# Single-residue changes at a nanobody interface with a response regulator receiver protein

The target, a response regulator receiver protein from Desulfovibrionales, has the sequence: MSQHRQRLFIVEDEERIRHNLLLFFEDYEDELEVRTAATAEEALERLREEQADICLVDMRLPGINGNEFIRIAGEMGYCEHYLLHTGSIDLLDPETLAEIGLTSDDAFIKPCDLHEILHRIRQLRQQSES

The starting binder, a nanobody of 125 residues, has the sequence: QVQLQESGGGLVQAGGSLRLSCAASGHTPAIMVTGWFRQAPGKEREFVGAIRSRNGRTSYADSVKDRFTISRDNAKNTVYLEMNNLKPEDTAVYYCAAMWHNPIDVGNENLYHYWGQGTQVTVSS

This is the structural model for those sequences.
């Protein structure tokens, strides 16, 4: 059994969406170890204790928003990669994304085919392992 | 926060070699990519090469491929740029930069969060 499962951390405040993401990724538990949080504050606390390889982040969160979460987590080294899963297309302008080190290629607009996110996760894994 | 300091610049004859250093301090475990950029007078800053912290893989601009090598000494938190067979067109201020995530495209300067002050490299004909 591989000890090289990618650690995916999902930050999503809507319970229905968080549940649907968990159900989708459950089919890939041989590749992914999945954790979730409903708020950025909870996510930062748990990531401080155990880092992740990939963070999948909603830009609109109560309290600390997704942009600020990524900046804090990035400065602390909590995740190696960051991906956005958001319904807010306005928050994807190039200046905002560049401020947190991302491009539009890192963003997935809700609703999206979750296989697209899985494909990107696999691509990022291959880059890190090469 | 992370601070970067370049050193090792200077004047060198065409065909010669020079090694630049980029020393990192502060919260260095957050660094996922360290890159080198350069800016010649009157030109836009351009990508030279980068090294990924996790696996040590390197990427280079086509113009320096096979002449420049990037390496890292983890014990010293220092990244090196070894420049060989230097040409007058390599004359520029060289900057090291770092980012806290590991994107597929490391050549986009807008993704880098930390920057050094730069070091001058001058290649005489």

Numbering is sequential along each chain and follows no antibody scheme. All structures are computed, and each outcome reflects a predicted score for the interface, not a measurement of affinity.

The site centres on target E80, H81 and Y82, where a loop runs into a strand. Around them lie the helix bearing R71 to M76, the loop from G101 to T103, and the C-terminal helix bearing Q123 to S128. The binder's CDR3 covers the centre and reaches all three flanks, while CDR1 meets target M76 and E80, and CDR2 meets E80 and the C-terminal end. Each round makes one change to the incumbent, the best design so far.

## 1. W100R

The change W100R, in CDR3, scores below the starting design. Binder W100 rests against target R71, G74, E75 and Y82, whereas the arginine variant cannot be placed with confidence. A broad aromatic ring probably suits this surface better than a flexible cation, which would also lie near target R71.

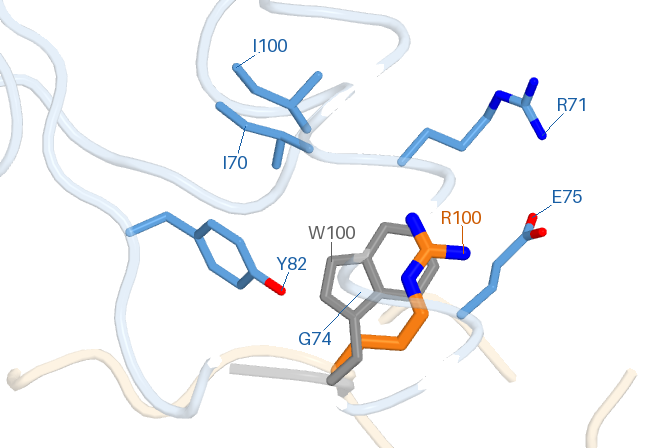
W100R beside target R71, G74, E75 and Y82, with the old side chain in gray, the new one in orange and target residues in blue. Only one of the repeated predictions is pictured each time, with dashes for its possible hydrogen bonds; some don't hold up in repeat predictions, and the text doesn't count them.

## 2. H27E

In CDR1, H27E scores below the incumbent. The histidine lies against target M76 and hydrogen-bonds to its backbone; with glutamate, no reliable pose emerges. If the histidine donates that bond, a carboxylate could not replace it, and a negative charge may be unwelcome beside target E75.

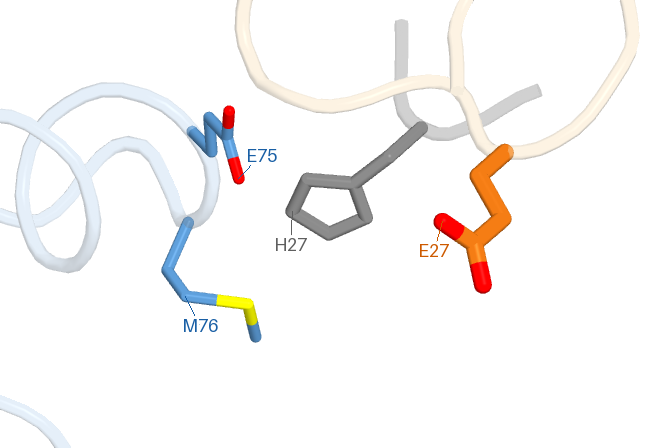
H27E near target E75 and M76, with the variant laid onto the earlier design's pose.

## 3. H113Y

The CDR3 variant H113Y scores below the incumbent. Binder H113 only grazes target E99, I100 and G101, yet tyrosine leaves the position of the binder uncertain. Such light contacts explain little, although the larger ring may be hard to accommodate here.

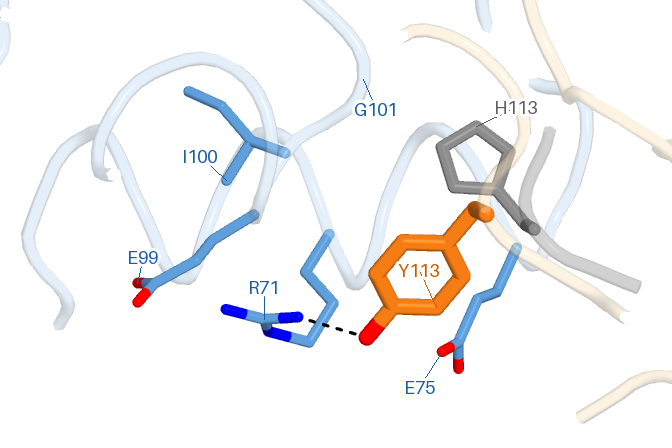
H113Y with target R71, E75, E99, I100 and G101.

## 4. I104H

With I104H, also in CDR3, the design scores below the incumbent. Isoleucine sits against Q123 and L124 on the target's C-terminal helix, and the histidine variant has no dependable pose. The likely cost is the exchange of an aliphatic partner for target L124 for a polar ring.

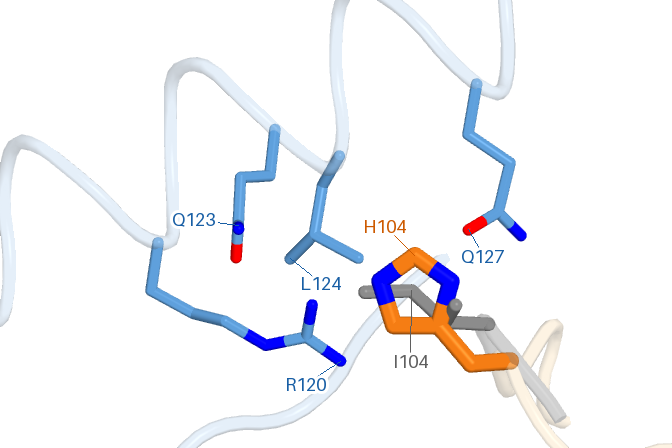
I104H with target R120, Q123, L124 and Q127.

## 5. N102Y

N102Y, in CDR3, scores below the incumbent, which is still the starting design. Binder N102 pairs backbone to backbone with target E80, makes a further hydrogen bond to it and packs against E80 and H81. Its backbone also bonds to target H81 and Q127. The tyrosine variant is not confidently docked, suggesting that a bulky ring cannot fit where the chains approach so closely.

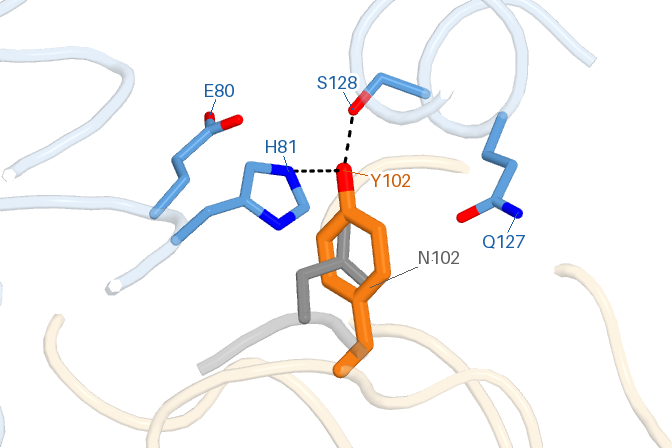
N102Y with target E80, H81, Q127 and S128.

## 6. L111Q

The CDR3 change L111Q scores above the incumbent and is carried forward. Leucine lies along target G101, L102 and T103. Glutamine gives up the contact with L102, keeps the others and adds a hydrogen bond to the backbone of G101. Its amide plausibly benefits from the accessible main chain of this glycine.

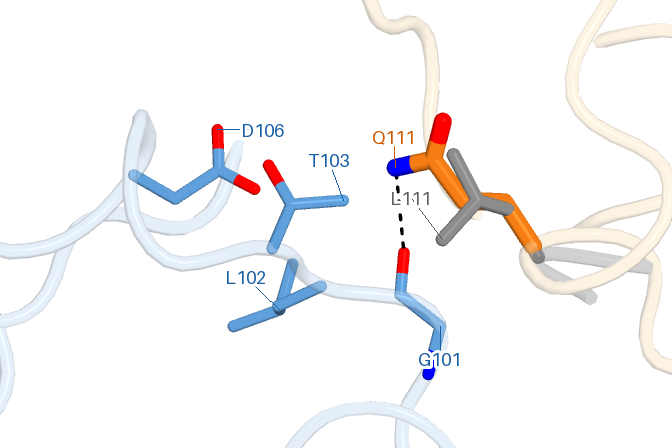
L111Q with target G101, L102, T103 and D106.

## 7. M32K

M32K, in CDR1, scores above the incumbent and joins Q111 in the design. Methionine simply packs against target E80, while lysine also reaches G77 and hydrogen-bonds to its backbone. Elsewhere, binder A30 settles against target E75 and binder R54 forms a salt bridge with target D53, although binder W100 loses contact with target I70 and Y82. A long side chain ending in a positive donor appears well matched to this acidic neighbourhood.

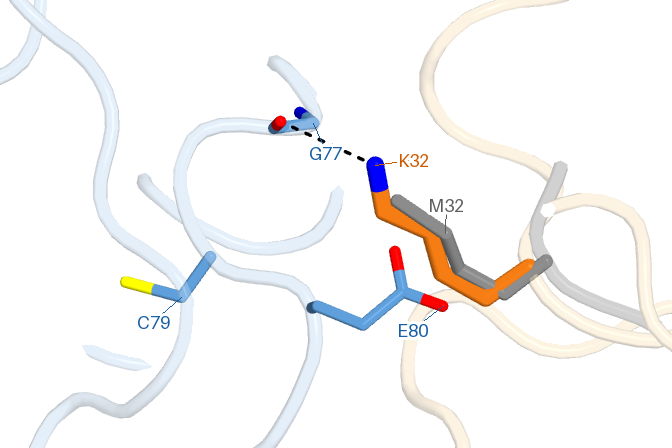
M32K with target G77, C79 and E80.

## 8. H113K

The variant carrying H113K scores above the incumbent and replaces it. By this stage, binder H113 packs against target I100 and G101 and bonds to their backbone; lysine bonds to the backbone of A98 instead. Binder K32 gains a salt bridge with target E80, and binder H101 gains contact with target H81 while its hydrogen bond moves from the backbone of G101 to that of Y82. Unlike tyrosine, a slender lysine may reach the carbonyls at the end of this helix without crowding them.

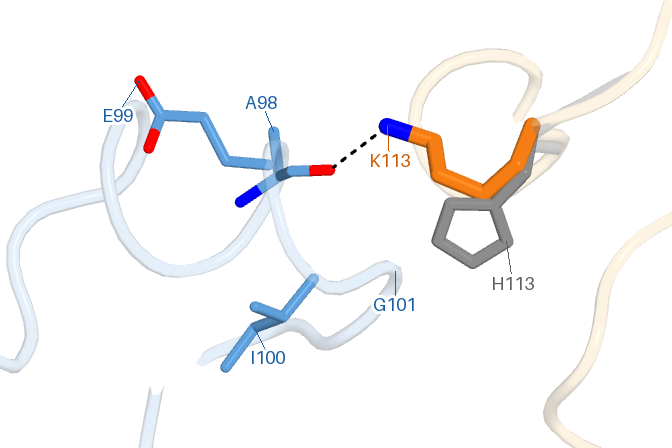
H113K with target A98, E99, I100 and G101.

## 9. R52E

In CDR2, R52E scores far below the incumbent. Arginine lies against target Q127 and hydrogen-bonds to it, whereas the glutamate variant yields no trustworthy pose. Glutamate is shorter and cannot donate a hydrogen bond, and the reversed charge probably sits poorly against a site with several acidic residues.

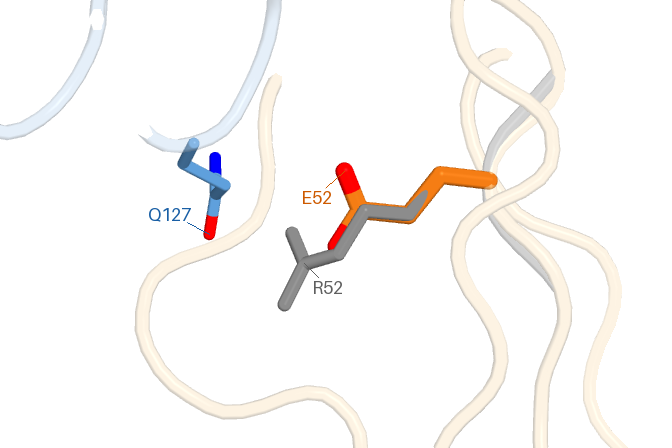
R52E near target Q127, with the variant superimposed on the earlier design's pose.

## 10. Y114V

Y114V, at the end of CDR3, scores below the incumbent. Tyrosine only brushes target E75, and valine makes no lasting contact. Binder W100, however, loses its packing against target R71 and I100 and its bond to the I100 backbone. New contacts, from binder H101 to target G101 and from the backbones of binder N102 and I104 to target Q127, evidently do not compensate. The tyrosine may act indirectly by holding W100 in position.

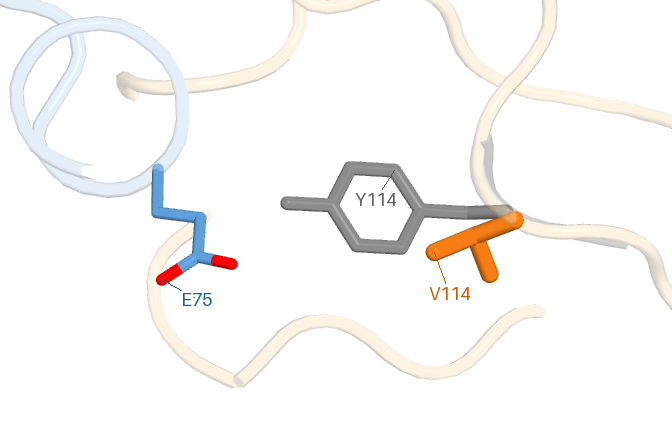
Y114V with target E75.

## 11. K32N

The change K32N scores far below the incumbent. Asparagine still touches target E80 but lacks the lysine's salt bridge to it, along with the packing and backbone hydrogen bond at target G77. The salt bridge between binder R54 and target D53 also disappears, while binder W100 regains target Y82. Methionine offers length without a donor and asparagine a donor without length, so this position seems to favor having both.

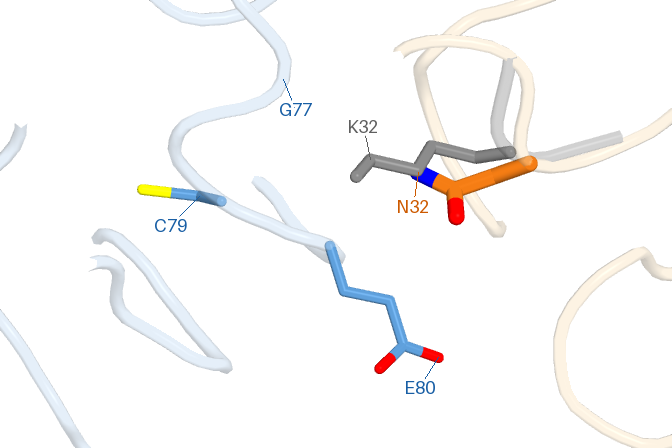
K32N with target G77, C79 and E80.

## 12. Q111I

Q111I scores above the incumbent and is carried forward with K32 and K113. Isoleucine gives up the hydrogen bond to target G101 and lies across G101, L102 and T103. Binder K113 adds a bond to the backbone of target E99, while binder K32 loses its salt bridge with target E80. The original leucine touches the same loop residues yet scores below glutamine, so these contacts alone do not explain the order. Isoleucine's branching may fit better, or the intervening changes may have altered what the position prefers.

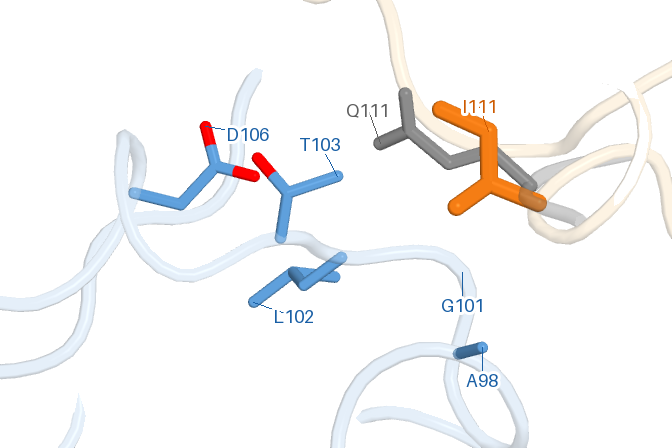
Q111I with target A98, G101, L102, T103 and D106.

## 13. A30T

With A30T, in CDR1, the design scores far below the incumbent. Threonine keeps the alanine's contact with target E75 and adds a hydrogen bond to its backbone. However, binder H27 loses its bond to the backbone of target M76, and binder H101 no longer packs against target D106. The extra bulk may shift the binder enough to cost more than the new bond supplies.

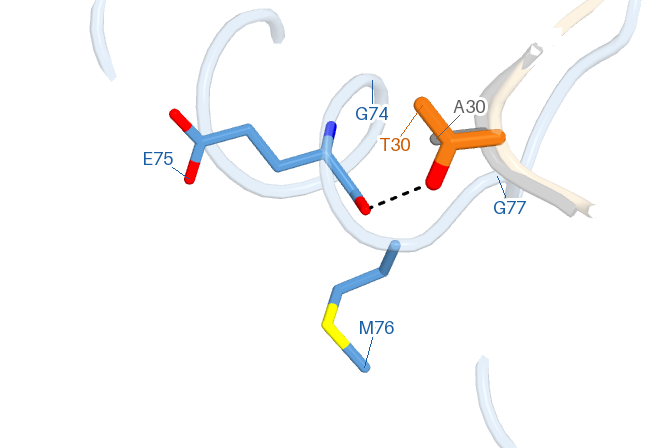
A30T with target G74, E75, M76 and G77.

## 14. N110E

N110E, in CDR3, scores about level with the incumbent and is not adopted. Asparagine and glutamate both make only glancing contact with target A98. The position probably lies far enough toward the rim for an added charge to matter little.

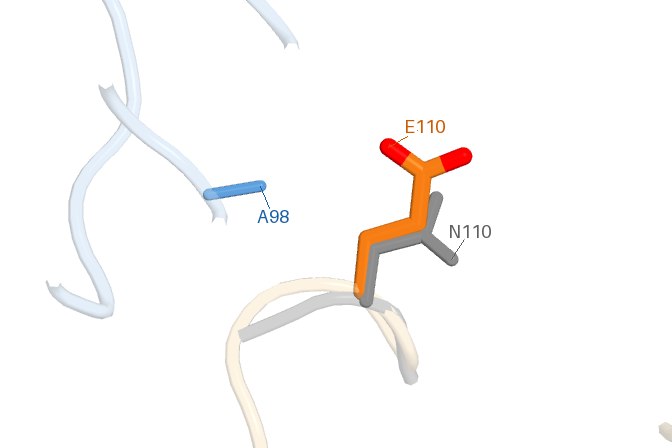
N110E with target A98.

## 15. Y114K

The Y114K variant scores far below the incumbent. The tyrosine's faint contact with target E75 goes, and lysine finds no steady partner. As with valine, binder W100 loses its hold on target R71 and I100, while the backbone of binder N102 gains a bond to target Q127. The same loss with two unlike replacements strengthens the inference that the aromatic ring supports W100.

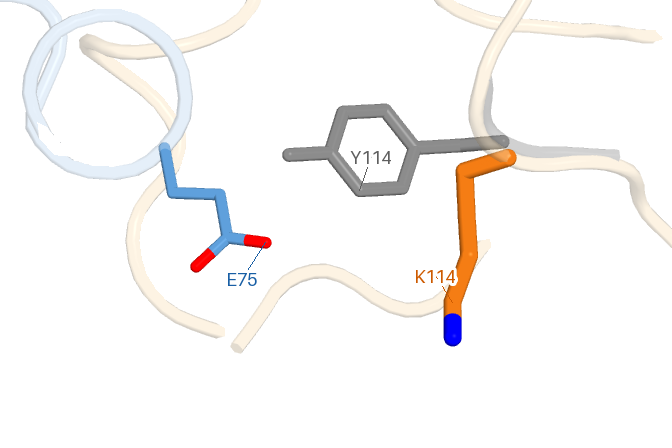
Y114K with target E75.

## 16. N102K

N102K scores far below the incumbent. Asparagine packs against and hydrogen-bonds to target E80 and H81, whereas the lysine variant cannot be reliably positioned, despite a charge complementary to E80. Taken with the tyrosine result, this suggests that compact size and hydrogen-bond geometry matter most here.

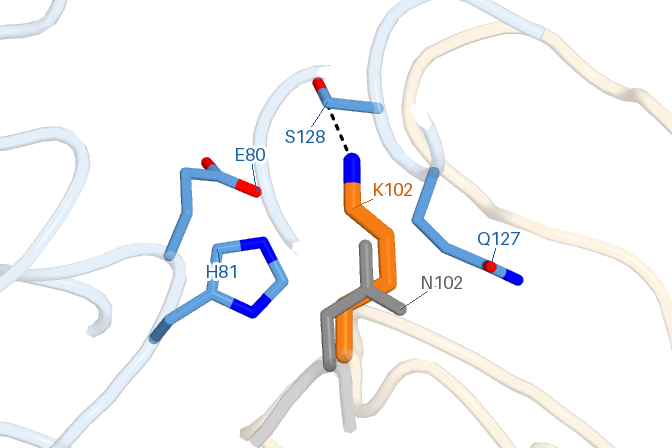
N102K with target E80, H81, Q127 and S128.

## 17. H101R

The CDR3 change H101R scores far below the incumbent. Histidine nestles among target H81, Y82, L102 and D106, bonding to D106 and to the backbone of Y82. With arginine, the arrangement of the complex is uncertain. Although arginine could in principle pair with D106, it is probably too long for a space that suits a small polar ring.

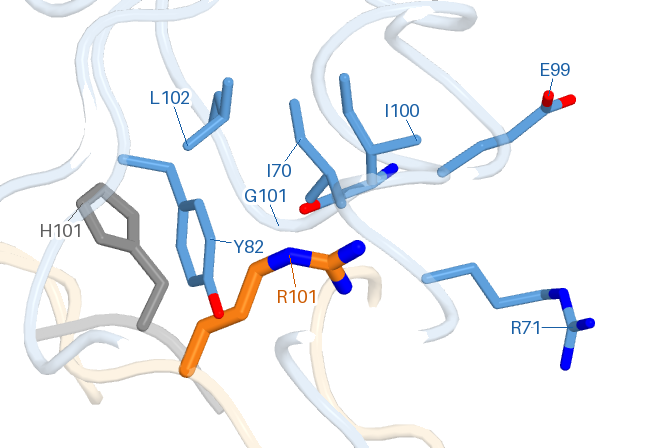
H101R with target Y82, I100, G101, L102 and nearby residues.

## The resulting design

The best design overall is the incumbent established in round 12: QVQLQESGGGLVQAGGSLRLSCAASGHTPAIKVTGWFRQAPGKEREFVGAIRSRNGRTSYADSVKDRFTISRDNAKNTVYLEMNNLKPEDTAVYYCAAMWHNPIDVGNENIYKYWGQGTQVTVSS

It differs from the starting nanobody by M32K, L111I and H113K. It scores far above that design, and its interface is predicted with confidence.

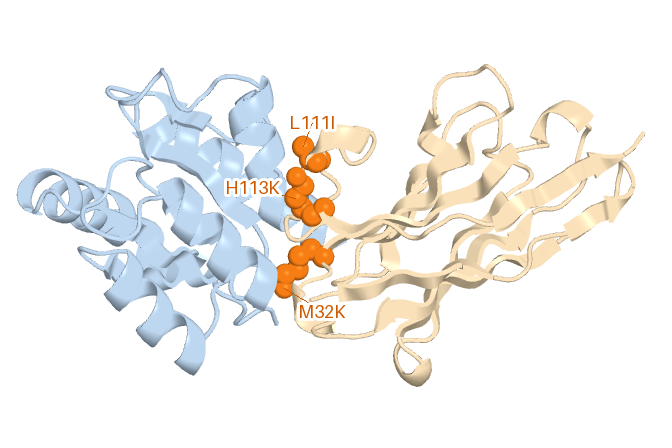
The whole final complex, with the target in pale blue, the binder in pale orange and the side chains that differ from the start as orange spheres.

## What the predictions favor

The predicted interface rests on a CDR3 core in which shape appears to matter more than charge. The predictions favor a large aromatic residue at binder position 100, against target R71, G74, E75 and I100, and compact hydrogen-bonding residues, histidine and asparagine, at 101 and 102, against target E80 to Y82. Isoleucine suits position 104, on the target's C-terminal helix, and position 111, on the loop from G101 to T103.

Around this core, the predictions favor long, positively charged donors. Binder K32 reaches the backbone of target G77, binder K113 reaches that of target A98 and E99, and binder R52 engages target Q127. Histidine at 27 and a small residue at 30 suit the helix end at target E75 and M76. Binder R54, N55 and R57 also make contacts, but no round tests them.

The changes to avoid are long cations at positions 100 to 102, tyrosine at 102 or 113, histidine at 104, glutamate at 27 or 52, a shortened side chain at 32 and added bulk at 30. Sparse contact does not mean that a position is free to vary: binder N110 tolerates glutamate, but the predictions favor keeping Y114, apparently because it steadies W100 against the target.